Interviewer: What surface does this nanobody cover on its target, a DUF6916 family protein from Pokkaliibacter?

Designer: The N-terminal stretch, an adjoining helical region and a loop rich in proline and aspartate. All structures and outcomes here are computed predictions, and real binding may differ.

Interviewer: The target is: MTIPVDLSIVSHEDFHKVLGNTFVVENTGIECTLTSVSARKPHPDLPRTPFSLTFTSNSKAILPQGTYHLINPDLPDLSIFIVPIKEEQTGIVYQAVFN

The starting nanobody, numbered sequentially rather than by an antibody scheme, is: QVQLVESGGGLVQAGDSLRLSCAASGRTFRLFSYGWFRQALGKEREFVAVIDVLGGTTYYTDSVKGRFTISRDNAKNTVYLQMNSLKPEDTAVYYCARLRGRVDDPDGFLSSVGYWGQGTQVTVSS

Predicted complex (target, then binder):
């Protein structure tokens, strides 16, 4: 069984490389697209620039907030806490925040 | 799309050294763990060496400890296996592999492989 990579080593730049790509939400039957990467204000005292991601599914099914394995071939296995924040006509927008 | 291309194999004498290289394609080389595995004729593929993300931790199967060194160059998207003091029992096809995540138990390394290279033959004559 694989252990997800520690999220402390990823940055908004890593996710920018996969912007617009599809992620499989493991064990849910749901796929979503990484639709935004938003970097916050950098601060010299922080080990990493804070950022947020949005993932937009094309399913009306709503995943409860929680930690999911998000799979894309250009990233290692990651466990990401996501929160549904908006319902759209064809899907749900989820947010993940990295500090 | 992910491709791993091994090079550096060949026929050598016992006691010789070889350096294997694995050129990895893809966008985020630095975020992955990589390994070398080998398969001798008639045997199952086995773990040889693994290097964790960012190159901080390495693992080796017992039979190669002290003789083989895995390393990575994140600027060149390349993984290396330096093989010193080669023995006939090191004869195998050597495969580069990219792991899906981390494991801290060598028993899980093989099952954690996401992508394999084509392999390069190493033959060590006595």
């Amino acid at each position: 069984m694989t252990i997800p990579v520690d999220l402390s080593i990823v940055s908004h730049e890593d996710f920018h490389k996969v912007l617009g790509n599809t992620f499989v939400v493991e064990n849910t039957g749901i796929e979503c697209t990484l639709t935004s990467v938003s970097a916050r204000k950098p601060h010299p005292d922080l080990p990493r620039t804070p950022f947020s991601l949005t993932f937009t599914s094309n399913s009306k099914a709503i995943l409860p907030q929680g930690t999911y394995h998000l799979i894309n071939p250009d990233l290692p296995d990651l466990s990401i806490f996501i929160v549904p924040i908006k319902e759209e006509q064809t899907g749900i927008v989820y947010q993940a925040v990295f500090n | 799309q992910v491709q791993l291309v091994e090079s550096g194999g060949g026929l050598v004498q016992a006691g010789d050294s070889l350096r294997l290289s694995c050129a990895a394609s893809g966008r985020t080389f630095r975020l992955f763990s990589y390994g070398w595995f080998r398969q001798a004729l008639g045997k199952e593929r086995e773990f040889v060496a693994v290097i964790d993300v960012l190159g901080g931790t390495t693992y080796y199967t017992d039979s190669v400890k002290g003789r083989f060194t895995i390393s990575r160059d994140n600027a060149k998207n390349t993984v290396y296996l330096q093989m010193n003091s080669l023995k006939p029992e090191d004869t195998a096809v050597y495969y580069c592999a990219r792991l899906r995540g981390r494991v801290d138990d060598p028993d899980g390394f093989l099952s954690s492989v996401g992508y394999w290279g084509q392999g390069t033959q190493v033959t060590v004559s006595s």

Binder Leu31 in CDR1 packs against target Ile9, Val10, Asp14 and Pro76. In CDR3, Arg100 touches target Thr2 and holds Asp77 by a salt bridge and backbone hydrogen bond, while Ser112 grazes Thr2. Does a design with L31V, R100Y and S112G bind worse?

Designer: Yes, it is predicted to be far worse, with no reliable pose. Valine shortens a hydrophobic contact and tyrosine removes a positive charge; either could matter.

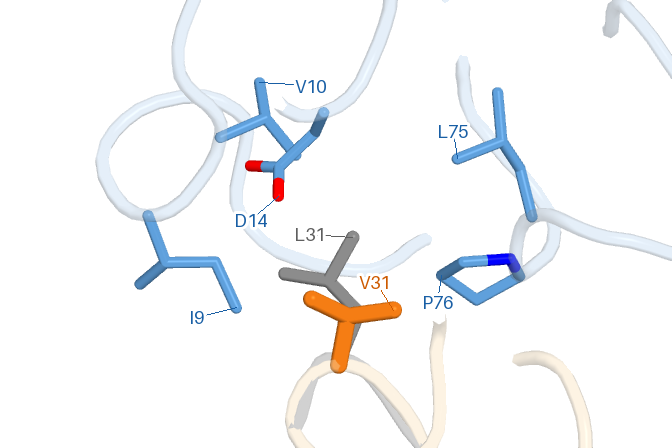
L31V on the earlier pose near target Ile9 and Pro76, with the old side chain gray, the new orange and the target blue. Dashes in these pictures mark polar contacts in a single prediction; only those that persist from model to model count as bonds in the text.

Interviewer: Binder Arg27 hydrogen-bonds to target Lys17, Ser33 has no steady contact, and Val53 in CDR2 packs against target Ile9. After R27L, S33A and V53P, does binding go down?

Designer: No, predicted binding goes up, making this the parent sequence for further edits. Leu27 rests against target Asp74, Ala33 stays free and Pro53 only brushes Ile9. Removing a positive charge beside Lys17 may help, though no edit is isolated.

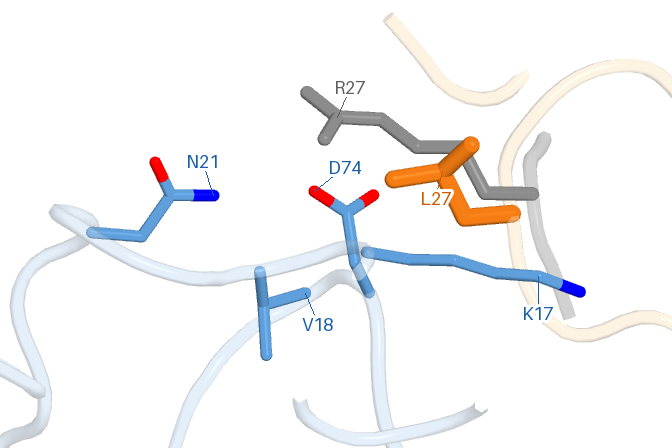
R27L with target Lys17 and Asp74.

Interviewer: Binder Tyr34 has no steady contact, and Val103 grazes target Met1 and Thr2. How would Y34M and V103D change engagement?

Designer: They strengthen it in the model, and both carry forward. Met34 stays off the target, but Asp103 meets target Pro4, binder Ala33 and Val50 reach Ile3, and Arg102 packs against Asp77. The loops may be settling differently.

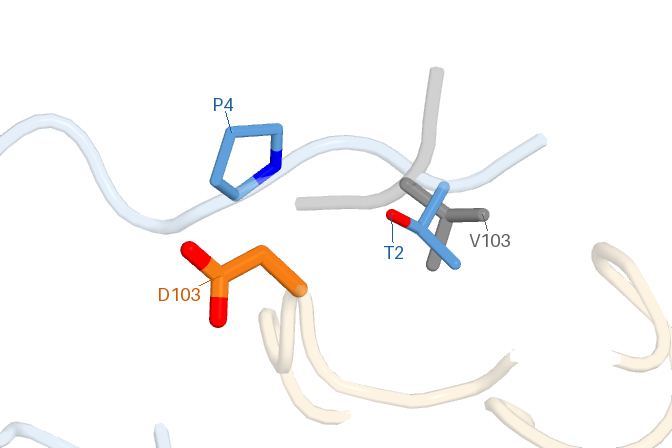
V103D near target Thr2 and Pro4, with the old binder laid onto the new pose.

Interviewer: Binder Asp105 grazes target Thr2, and Phe109 covers Met1, Thr2 and Ile3. Tell me whether D105Y and F109I leave binding better or worse.

Designer: Neither; predicted binding is about equal, so the parent sequence stays. Tyr105 only skims the target. Ile109 keeps just target Met1, but binder Phe47 and Val50 join it there, perhaps compensating.

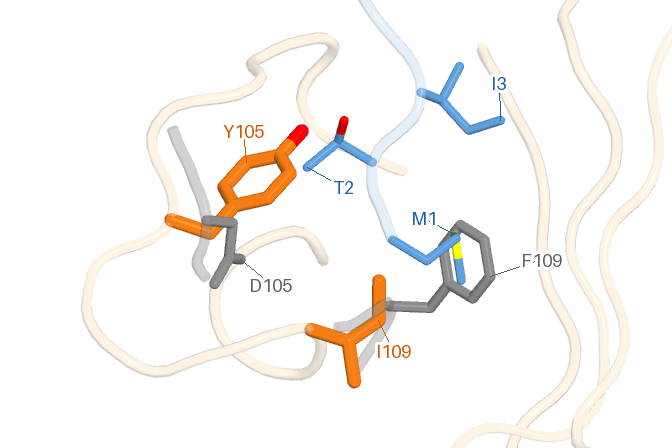
F109I and D105Y with target Met1, Thr2 and Ile3.

Interviewer: Binder Phe32 lies against target Asp74, Leu75 and Pro76. Arg98 hydrogen-bonds to the target backbone at Pro73, as Gly101 does at Val5. How does binding shift, if at all, with F32P, R98Y and G101L?

Designer: Sharply downward in the prediction, with no dependable pose. The edits remove an aromatic ring, an arginine's hydrogen-bond donors and glycine's flexibility, so the blame can't be assigned.

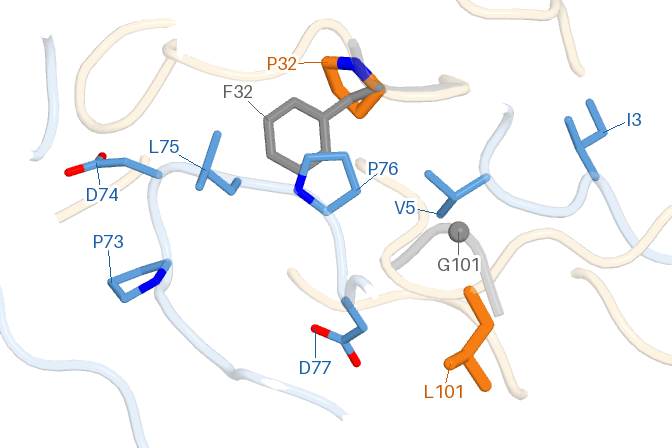
G101L and F32P on the earlier pose, near target Val5 and Pro73 through Asp77.

Interviewer: Binder Phe32 sits on that target loop, Tyr59 packs against Met1 and Ile3, and Asp104 grazes His69. Will F32S, Y59F and D104S give stronger engagement?

Designer: No, weaker engagement is expected. Ser32 loses the loop, Phe59 keeps only target Met1, and Ser104 brushes Met1 and Thr2. Serine is probably too small and polar to replace the ring.

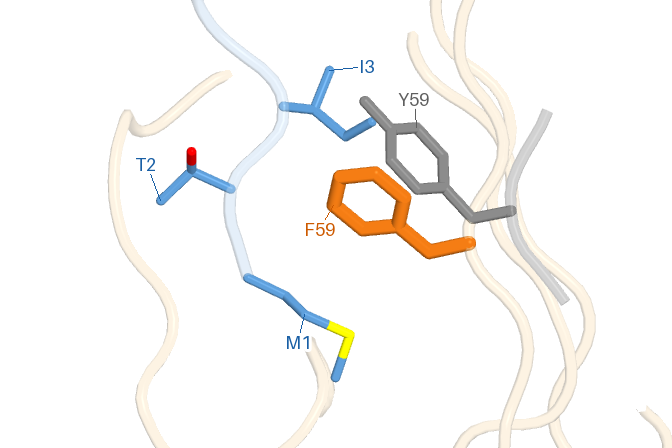
Y59F with target Met1, Thr2 and Ile3.

Interviewer: Binder Pro53 now packs against target Ile9, Arg100 pairs with Asp77, and Asp103 touches Pro4. Is the P53R, R100F, D103Y design worse than the parent sequence?

Designer: Yes, far worse in the prediction, without a trustworthy pose. Again an aromatic at 100 cannot form the salt bridge, though added bulk at the other sites could contribute.

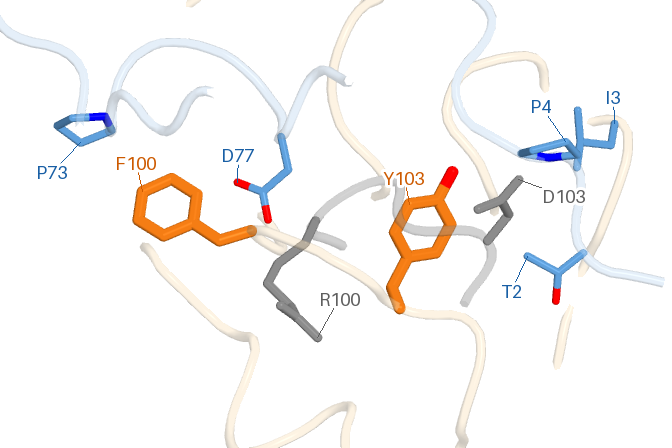
R100F and D103Y with target Pro4 and Asp77.

Interviewer: Binder Leu27 touches target Lys17 and Asp74, Tyr59 touches Met1 and Ile3, and Tyr115 grazes Pro73. Does binding fall after L27I, Y59M and Y115P?

Designer: Yes, modelled binding falls. Ile27 and Pro115 make no steady contact, Met59 trades target Met1 for Thr2, and binder Arg100 loses its backbone bond to Asp77 while gaining others nearby. No single cause stands out.

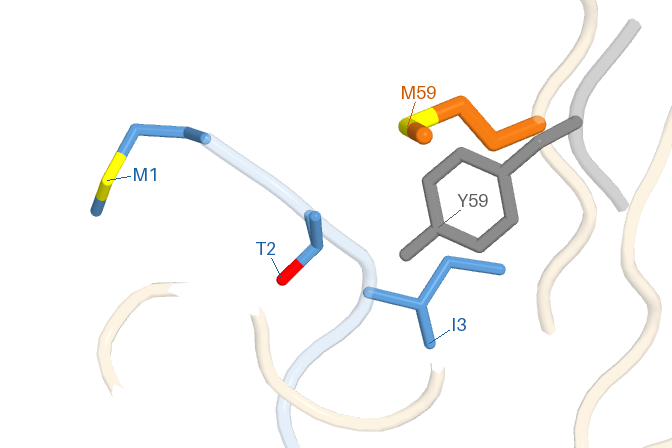
Y59M with target Met1, Thr2 and Ile3.

Interviewer: Binder Leu31 nestles among target Ile9, Val10, Asp14 and Pro76, and Arg100 holds Asp77. What do L31I and R100K do to engagement?

Designer: They are predicted to weaken it. Lys100 keeps the salt bridge, but Ile31 loses target Val10, and binder Thr28 and Phe32 let go of Asp74. Branching nearer the backbone may fit this patch poorly.

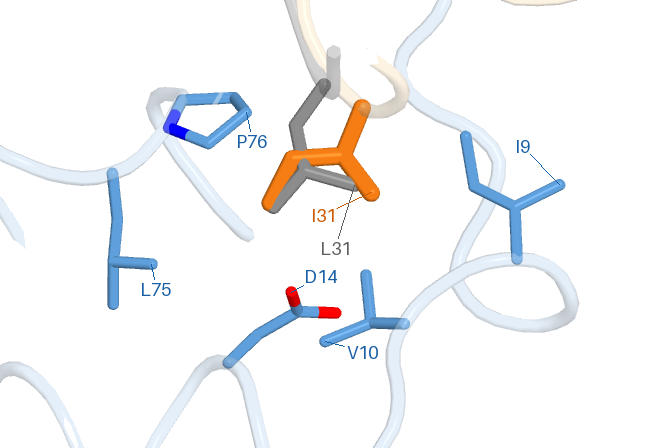
L31I with target Ile9, Val10, Asp14 and Pro76.

Interviewer: Binder Arg98 and Gly101 bond to the target backbone at Pro73 and Val5, and Phe109 covers Met1 through Ile3. Better or worse with R98I, G101V and F109V?

Designer: Much worse, the model suggests. Ile98 loses contact, Val101 packs against target Ile3 instead of bonding to Val5, and Val109 keeps only Met1. Similar shrinkage at 109 was tolerated earlier, which points toward the lost hydrogen bonds.

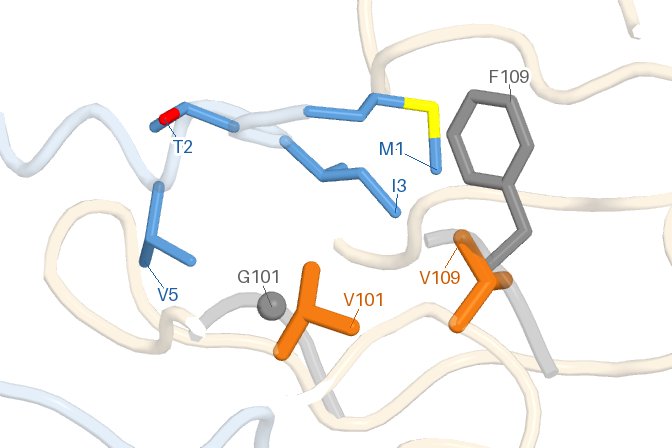
F109V and G101V with target Met1, Thr2, Ile3 and Val5.

Interviewer: Binder Ala33 touches target Ile3, while Arg102 forms salt bridges with Glu26 and Asp77 and lies against His69. Which way does binding shift with A33D and R102Q?

Designer: Steeply downward, as computed. Asp33 loses target Ile3, and Gln102 moves to Ile3 and Val5, leaving the acidic pair. Both the lost salt bridges and a new charge near a hydrophobic residue are plausible causes.

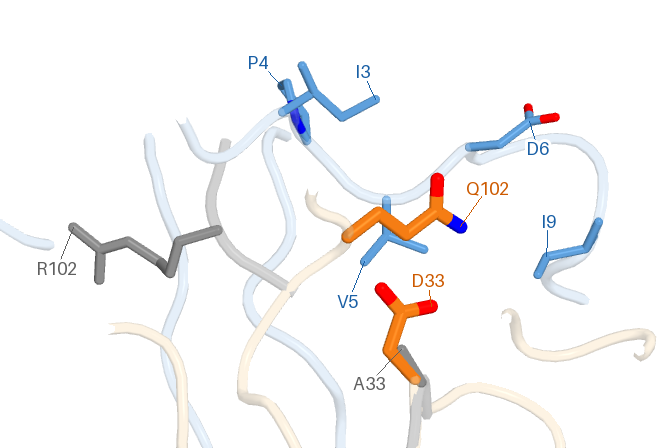
R102Q and A33D near target Ile3, Val5 and Ile9, with the old binder laid onto the new pose.

Interviewer: With binder Leu31 in its patch around target Val10 and Asp103 against Pro4, will L31I and D103E engage the target more strongly?

Designer: No, less strongly in the model. Glu103 moves to target Thr2, while Ile31 again loses Val10 and its neighbours release Asp74. That repetition implicates the isoleucine.

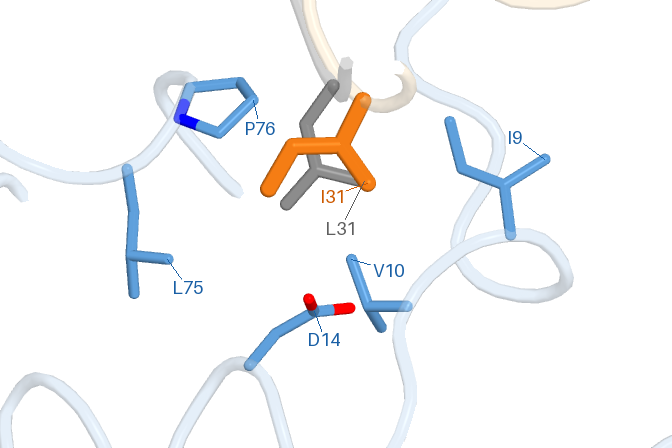
L31I beside target Ile9, Val10 and Pro76.

Interviewer: Binder Leu31 fills that patch, Gly101 bonds to target Val5, and Tyr115 skims Pro73. Is binding worse with L31V, G101D and Y115G?

Designer: Yes, it is expected to be much worse, and no convincing pose emerges. Valine may underfill the patch, and a side chain at 101 may disturb the close backbone pairing.

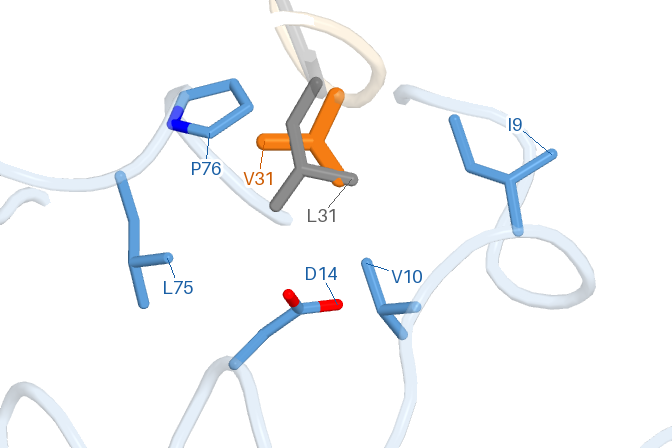
L31V with target Ile9, Val10, Asp14 and Pro76.

Interviewer: Binder Asp104 grazes target His69, Asp105 grazes Thr2, and Gly114 has no steady contact. Does binding drop after D104A, D105G and G114N?

Designer: No, predicted binding rises, and this becomes the parent sequence. Ala104 packs against target Met1 and pairs with its backbone, and binder Tyr59 gains a hydrogen bond to Thr2. Gly105 and Asn114 stay clear. Shedding two negative charges may suit this acidic target.

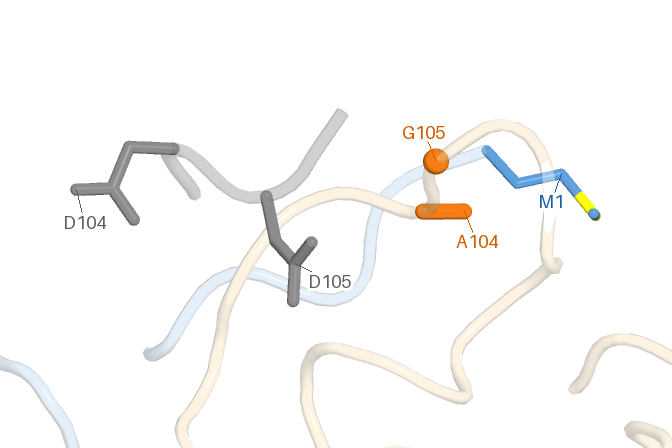
D104A and D105G near target Met1, with the old binder laid onto the new pose.

Interviewer: Binder Leu31 keeps its contacts around target Val10, and Asp103 now touches Thr2. How would L31Y and D103E affect engagement?

Designer: They weaken it greatly in the prediction, leaving no credible pose. Glu103 allowed a pose before, so the likelier problem is a tyrosine too large for the patch.

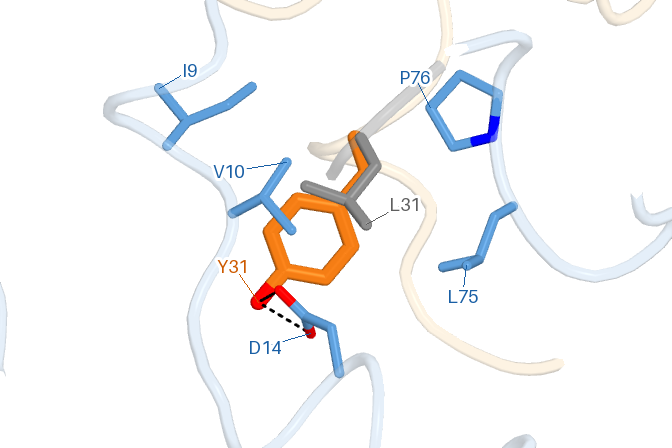
L31Y with target Ile9, Val10, Asp14 and Pro76.

Interviewer: Binder Leu27 touches target Asp74, and Tyr59 covers Met1 through Ile3, hydrogen-bonding to Thr2's backbone. Do L27Y and Y59H leave binding better or worse?

Designer: Better, by prediction, and both are kept. Tyr27 has no steady contact, and His59 retains target Met1 and the Thr2 bond with less packing. The contacts don't explain the gain.

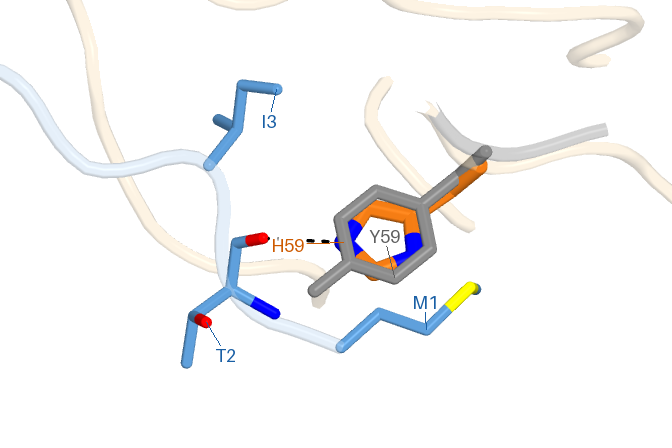
Y59H with target Met1, Thr2 and Ile3.

Interviewer: Which design is best overall?

Designer: That last one, with a confident modelled interface and predicted binding far better than the start: QVQLVESGGGLVQAGDSLRLSCAASGYTFRLFAMGWFRQALGKEREFVAVIDPLGGTTHYTDSVKGRFTISRDNAKNTVYLQMNSLKPEDTAVYYCARLRGRDAGPDGFLSSVNYWGQGTQVTVSS

It carries R27Y, S33A, Y34M, V53P, Y59H, V103D, D104A, D105G and G114N.

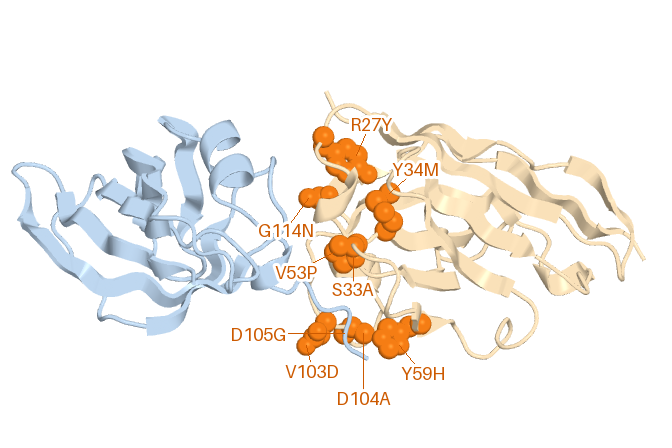
The final complex, target pale blue and binder pale orange, with side chains that differ from the start as orange spheres.

Interviewer: What does this target want from a binder?

Designer: The predictions favor leucine at binder position 31 for the target's Ile9, Val10 and Pro76 patch, and phenylalanine at 32 against Leu75 and Pro76. They favor arginines at 100 and 102 for target Glu26 and Asp77, and at 98 for Pro73's backbone, with glycine at 101. Binder Arg30, never edited, pairs with target Asp14. Around the target's N-terminus, they favor a small residue at 104 and a hydrogen-bonding ring at 59, with hydrophobic packing from 109.

Since the edits come in groups, individual preferences are inferences. The predictions argue against reshaping Leu31, removing the Phe32 ring, adding a side chain at 101, putting a charge at 33, or neutralizing the CDR3 arginines.